Student: The target is the UPF0102 protein GCM10011594_07620 from Actinomycetota.

Target sequence: MTATTDELGRRGEDLAVGFLERQGLVVISRNWRCREGEIDVVATDGIDQVVFCEVKTRSGTGFGTPAESVTPDKRRRLRRLAQLYLSQHVDRWVRVRFDVVAVLCRPGVPPTVEHVRAAF

Starting nanobody, numbered sequentially along the chain: QVQLQESGGGLVQAGGSLRLSCAASGTSVRINPVGWYRQAPGKERELVAGIMTRGSTDYADSVKGRFTISRDNAKNTVYLQMNSLKPEDTAVYYCAVLDLLLPGGDRGGDYWGQGTQVTVSS

This is the structural model for those sequences.
Amino acid sequence: MTATTDELGRRGEDLAVGFLERQGLVVISRNWRCREGEIDVVATDGIDQVVFCEVKTRSGTGFGTPAESVTPDKRRRLRRLAQLYLSQHVDRWVRVRFDVVAVLCRPGVPPTVEHVRAAF
Amino acid sequence: QVQLQESGGGLVQAGGSLRLSCAASGTSVRINPVGWYRQAPGKERELVAGIMTRGSTDYADSVKGRFTISRDNAKNTVYLQMNSLKPEDTAVYYCAVLDLLLPGGDRGGDYWGQGTQVTVSS
């Protein structure tokens, strides 16, 4: 059971990374981890912006929008993780943006990607 | 409530100097990145200088060697020393802090001061 969930999540993340790169972003980290949690994707516009992206992968139809699926608690945790990332890995002034990428992987159907820029 | 109070702007002749100050409350310049931006009439706001939490600094090419960003953690204040001023430095200068942990900021966690005018005459 857990292997199928892990495979779906990894496929969803691969699709999200590909989508973000086609939008002109450069992915600089995937699954950045520390004691407090994980950031799914960190990307940059190559100029002065760092984008922290939460990836939501589903295999069936769900309820609500992708942005609504990131709870206030998760938003606070992600903001805290982002601050840690900046303090450890970024040595120049940057602007910051938080995005959500939702990937729907249905069997027998091409996957769909929804990207919510500046979701929170 | 985050408040950033800029001061030190004014009118100065080309070749002169000014020192801008940004006094912060409700946030910490010790643990958060702080930057100075400027906006000239008809132009986009641009980063002039930034100072990171560990003390590294970043400057726009147009001001390198002339401007110096620094901070006084005890006074919770950031400075921009502006030397060898040129007419093209004329702009409104804004202090900004990036504090991702506070509610109510702009979407990226930026908090901004009101701005202070710097005018450099020939």

All structures and outcomes here are computed predictions, and real binding may differ.

Would M52L be expected to strengthen the binder's grip on the target?

Tutor: No, predicted binding stays roughly where it was. Met52, in CDR2, rests against the target loop at Asp91, Arg92 and Trp93. Leucine loses Trp93, and the binder's Ser56 loses a hydrogen bond to that loop, but a similarly sized hydrophobic side chain seems tolerable. The starting design remains the current lead.

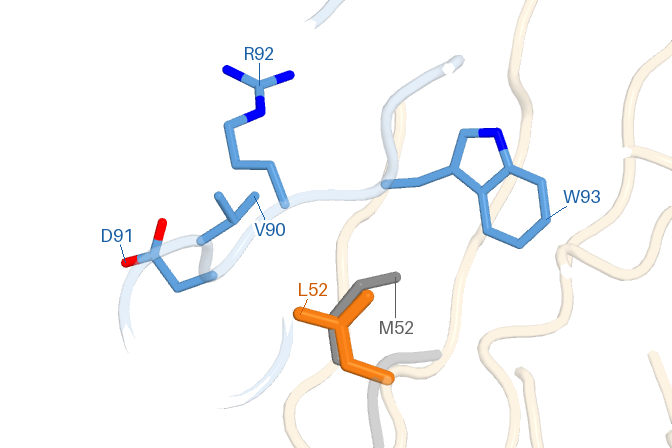
M52L beside target Val90, Asp91, Arg92 and Trp93, with the old side chain gray, the new one orange and target residues blue. These views use one predicted model apiece and draw its polar contacts as dashes; a bond that most other predictions lack is treated as absent in the text.

Student: Does the N32Q+D58Y variant represent a predicted improvement?

Tutor: No, a large computed regression. Asn32 in CDR1 hydrogen-bonds to target Gln83, and Asp58 in CDR2 forms a salt bridge with target Arg92. The variant cannot be placed reliably on the target. Losing the charge pair may matter, but either substitution could be responsible.

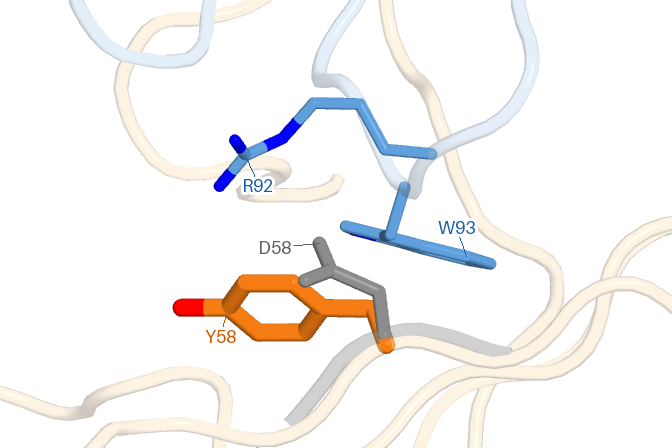
D58Y, overlaid on the earlier design's pose, near target Arg92 and Trp93.

Student: After L101W, is the binder modelled to bind more or less avidly?

Tutor: Far less avidly, the prediction suggests. Leu101 in CDR3 lies against Arg80 and Gln83 on the target's helix. With tryptophan, no dependable binding arrangement emerges, perhaps because its rigid rings are too bulky there.

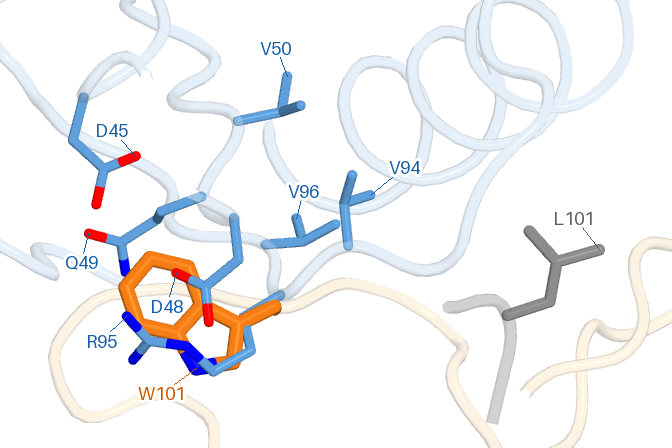
L101W, overlaid on the earlier design's pose, with target residues including Val94, Arg95 and Val96.

Student: Would I31S+R107A tighten the modelled grip?

Tutor: Yes, it strengthens predicted binding and becomes the current lead. Position 31 in CDR1 only grazes target Gln83, before and after. Position 107 in CDR3 hydrogen-bonds to target Arg79 through its own backbone, so alanine keeps that bond. These contacts don't explain the gain. Removing a positive charge near Arg79 might help, though neither substitution is tested alone.

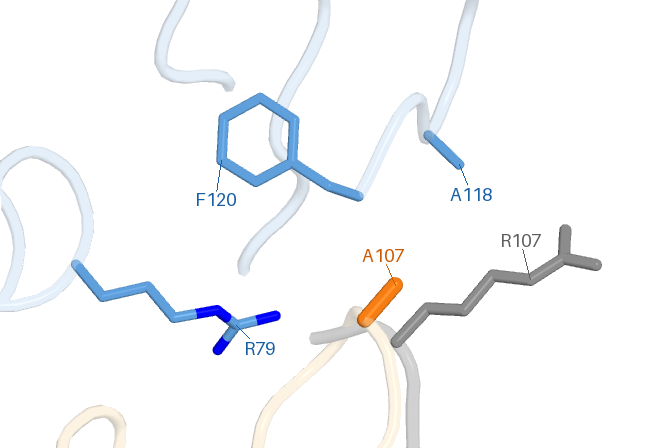
R107A near target Arg79, Ala118 and Phe120.

Student: Is G35Y+A96M an improvement in computed binding?

Tutor: No, a severe predicted regression. The binder's Gly35 in CDR1 and Ala96 in CDR3 both sit just within reach of target Trp93. Enlarging them together leaves no credible complex, possibly because they fill the space that tryptophan needs.

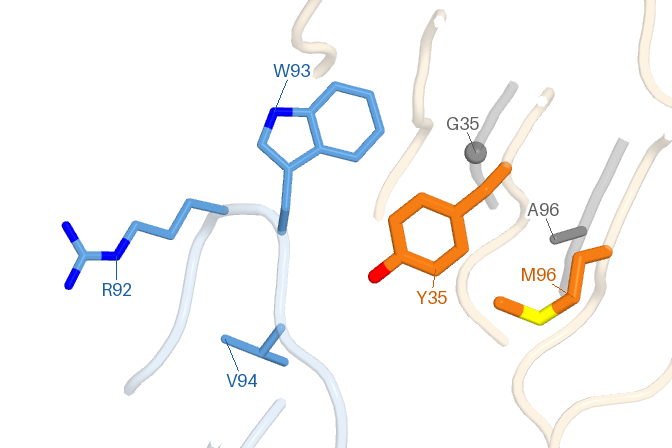
G35Y+A96M near target Arg92, Trp93 and Val94.

Student: With M52Y, is binding expected to be more or less avid?

Tutor: Much less avid, as modelled. In the current lead, Met52 nestles against target Val90, Asp91 and Arg92. With tyrosine, the binder's placement becomes uncertain. A stiff aromatic ring may suit this loop less well than methionine or leucine.

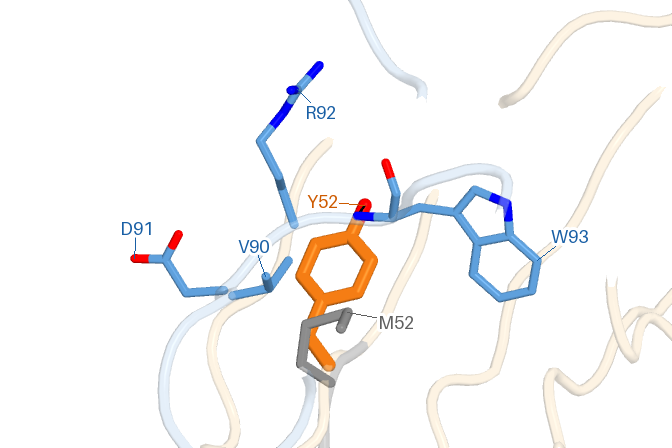
M52Y beside target Val90, Asp91, Arg92 and Trp93.

Student: Would D110L strengthen the predicted hold on the target?

Tutor: Yes, computed binding strengthens, and this variant becomes the current lead. Asp110 in CDR3 has no consistent partner, whereas leucine settles against target Trp93 and Arg95. A nonpolar side chain plausibly suits the indole ring and the arginine's hydrocarbon stem. The binder's Met52 and Asp58 also gain contact with Trp93, while its Leu100 gains a backbone hydrogen bond to target Arg79 and loses touch with target Phe98.

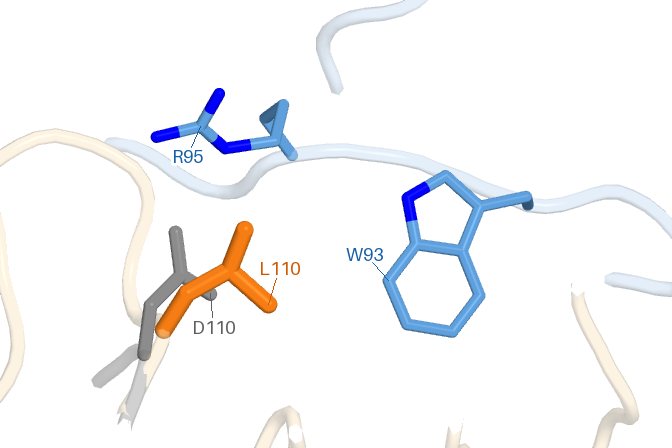
D110L beside target Trp93 and Arg95.

Student: Does I51K+L98F represent an improvement in modelled binding?

Tutor: No, a predicted regression. Position 51 in CDR2 hardly reaches target Trp93 either way. In CDR3, phenylalanine keeps Leu98's contact with target Val96 and adds target Leu86. However, the binder's Leu100 trades Leu86 for other contacts, and its Gly108 loses a backbone-to-backbone hydrogen bond with Val96. The ring may displace CDR3, though the lysine could also contribute.

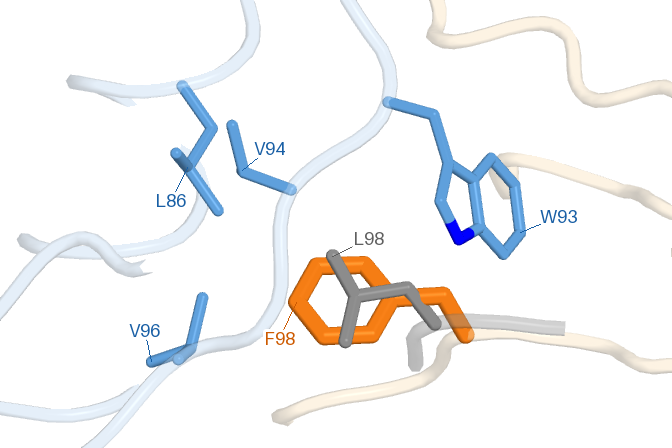
L98F among target Leu86, Trp93, Val94 and Val96.

Student: After G105A, is predicted binding more or less avid?

Tutor: Apparently neither; computed binding looks unchanged. Neither glycine nor alanine at this CDR3 position steadily engages the target. A salt bridge appears between binder Arg54 and target Asp91 without evident benefit, so the current lead stays.

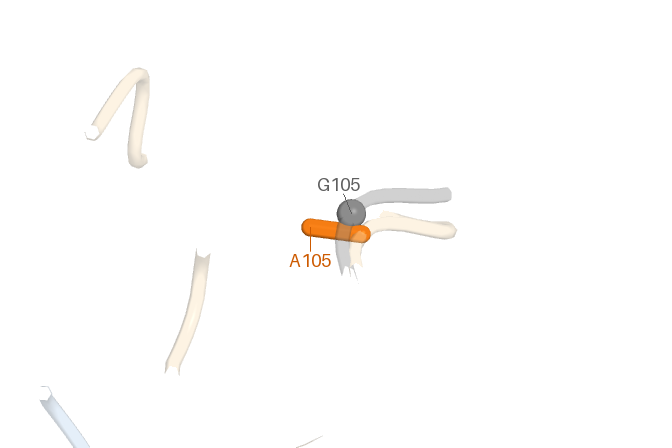
G105A, with no target residue close enough to be drawn.

Student: Would R54H+D58E give a firmer modelled grip?

Tutor: No, predicted binding stays about level, and neither substitution is kept. Arg54 in CDR2 hydrogen-bonds to the backbone of target Ser87 and Gln88, while histidine merely brushes Ser87. Binder Asn32 also loses its bond to target Gln83. Glu58, like aspartate, pairs with target Arg92 and hydrogen-bonds to the Trp93 backbone, suggesting that either acid can serve.

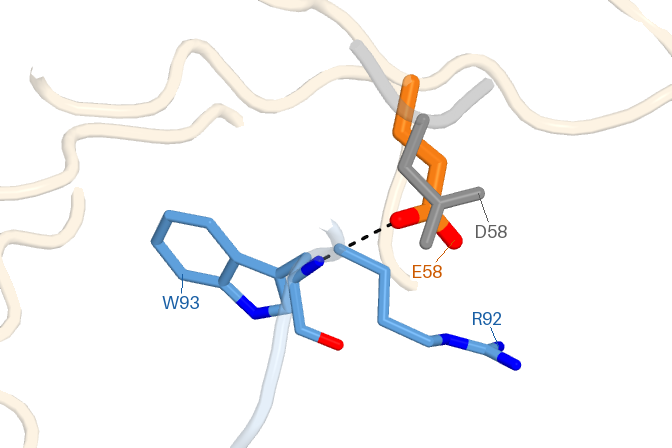
D58E beside target Arg92 and Trp93.

Student: Does the M52E+S56G variant improve expected binding?

Tutor: No, it is modelled as a regression. Met52 spans target Asp91, Arg92 and Trp93, but glutamate touches only Asp91, bringing like charges together. Glycine removes the hydroxyl through which Ser56, also in CDR2, bonds to the Asp91 backbone, and binder Asp58 loses its hold on Trp93. Either substitution could loosen this patch.

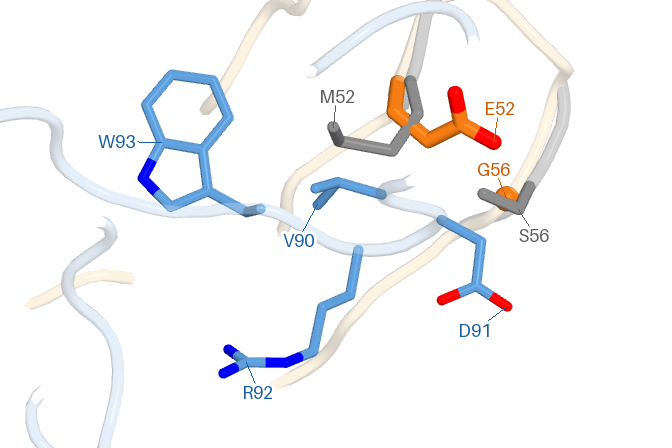
M52E+S56G beside target Val90, Asp91, Arg92 and Trp93.

Student: After P33G+L101G, should we expect more or less avid binding?

Tutor: Less avid, according to the prediction. Pro33 in CDR1 leans on target Trp93, and Leu101 on target Arg80 and Gln83. The glycines retain only glancing contact. Lost nonpolar surface and floppier loops are plausible causes, but the two substitutions' effects cannot be separated.

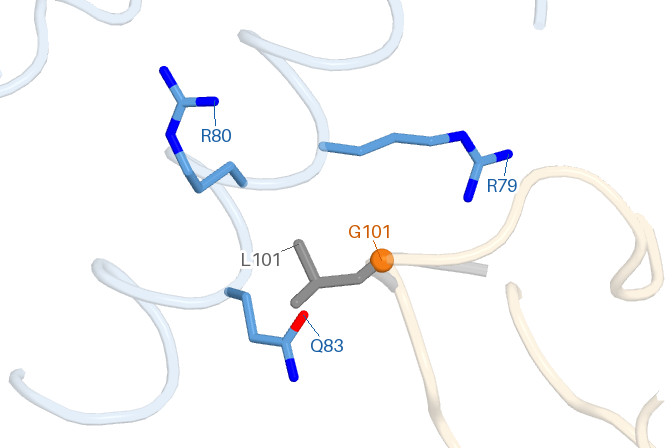
L101G near target Arg79, Arg80 and Gln83.

Student: Would M52Y+D106Y strengthen the computed grip?

Tutor: No, the predicted grip weakens greatly. Tyr52 keeps methionine's partners, adds target Val90 and hydrogen-bonds to the backbone of target Arg92 and Trp93, but binder Asp58 loses its Trp93 contacts. In CDR3, Asp106's salt bridge with target Arg95 disappears, and Tyr106 finds no lasting partner. Since M52Y alone also fares badly, that lost bridge may be only part of the cause. New contacts need not mean a better design.

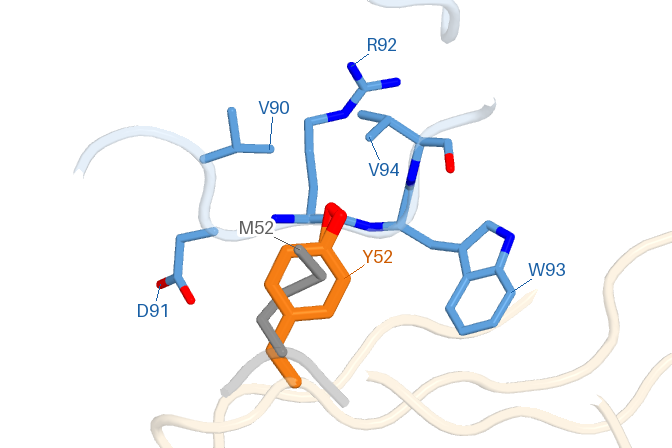
M52Y beside the target segment from Val90 to Val94.

Student: Is the D99S+L110P variant a predicted improvement?

Tutor: No, a major regression in computed binding. Position 99 in CDR3 only skims target Gln83 with either side chain. Proline gives up Leu110's contacts with target Trp93 and Arg95, and binder Asp106 loses its salt bridge. Proline's constrained backbone may distort CDR3, although a role for D99S cannot be excluded.

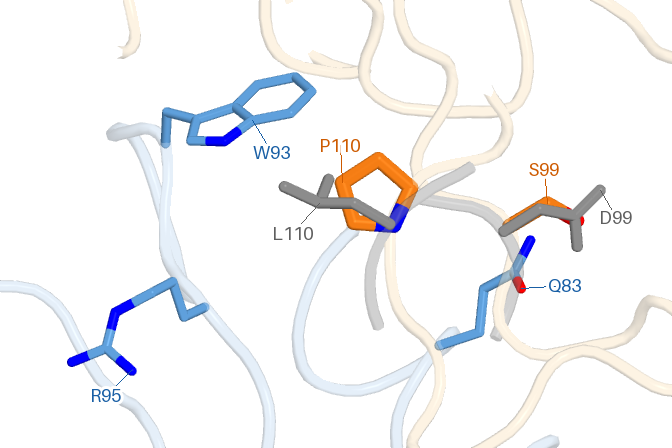
D99S+L110P with target Gln83, Trp93 and Arg95.

Student: After N32Y+S56T, does the modelled binder bind more or less avidly?

Tutor: Neither, it seems; predicted binding is similar, so the current lead stands. Tyr32 lies against target Gln83 in place of asparagine's hydrogen bond, while the backbones of binder Leu98 and Leu100 gain bonds to Gln83, perhaps compensating. Thr56 retains a hydroxyl and serine's bond to the target's Asp91 backbone.

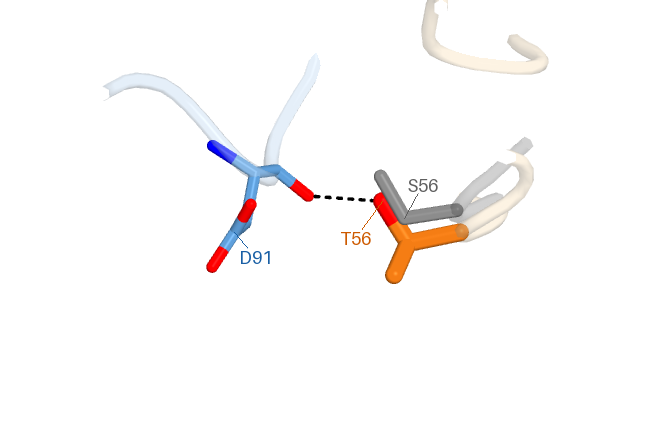
S56T beside target Asp91.

Student: Would G35D+L100K be expected to strengthen the grip?

Tutor: No, predicted binding weakens sharply. Leu100 in CDR3 sits among target Ala82, Gln83, Leu86 and Val96, a largely nonpolar patch, and binder Gly35 borders target Trp93. The variant has no trustworthy bound arrangement. Burying a charge at either site could be costly.

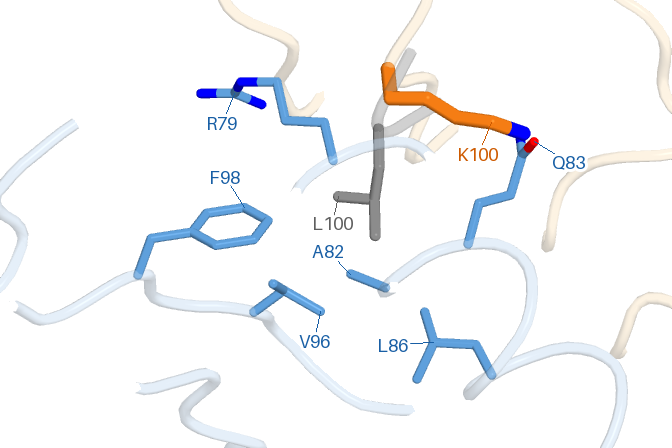
L100K, overlaid on the earlier design's pose, among target Arg79, Ala82, Gln83, Leu86, Val96 and Phe98.

Student: Which design comes out best overall?

Tutor: The one carrying I31S+R107A+D110L. It is predicted to bind far better than the start, with moderate confidence in its interface.

Final sequence: QVQLQESGGGLVQAGGSLRLSCAASGTSVRSNPVGWYRQAPGKERELVAGIMTRGSTDYADSVKGRFTISRDNAKNTVYLQMNSLKPEDTAVYYCAVLDLLLPGGDAGGLYWGQGTQVTVSS

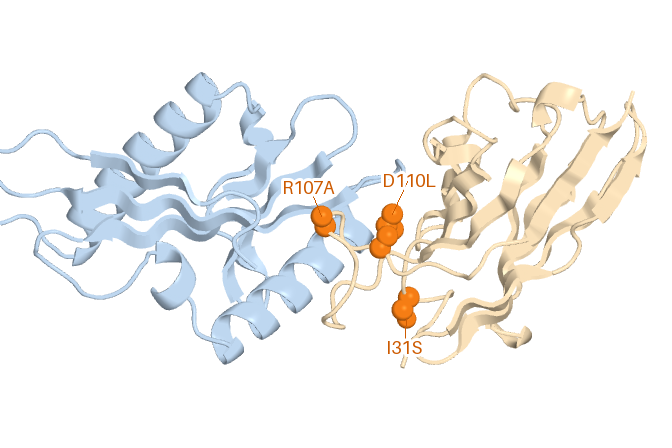
The whole final complex, with the target pale blue, the binder pale orange and the side chains changed by I31S+R107A+D110L as orange spheres.

Student: What does this target want from a binder?

Tutor: The predictions favor a largely hydrophobic cradle for target Trp93, built from binder Pro33, Met52 and Leu110 with framework Tyr37 and Leu47. They also favor leucines at binder positions 100 and 101 against the target's helix.

Around that core, they favor an acid at binder position 58 facing target Arg92, and probably Asp106 facing target Arg95, a small hydroxyl at 56, and Gly108's backbone pairing with target Val96. Binder Ser31 and Ala107 are favored as a pair, while positions 32, 54 and 105 show some tolerance.

They argue against tyrosine at binder position 52 and tryptophan at 101. Less certainly, since the evidence comes from paired substitutions, they disfavor bulk at 35, 96 and 98, charge at 35, 52 and 100, glycine in place of contacting side chains, and proline at 110.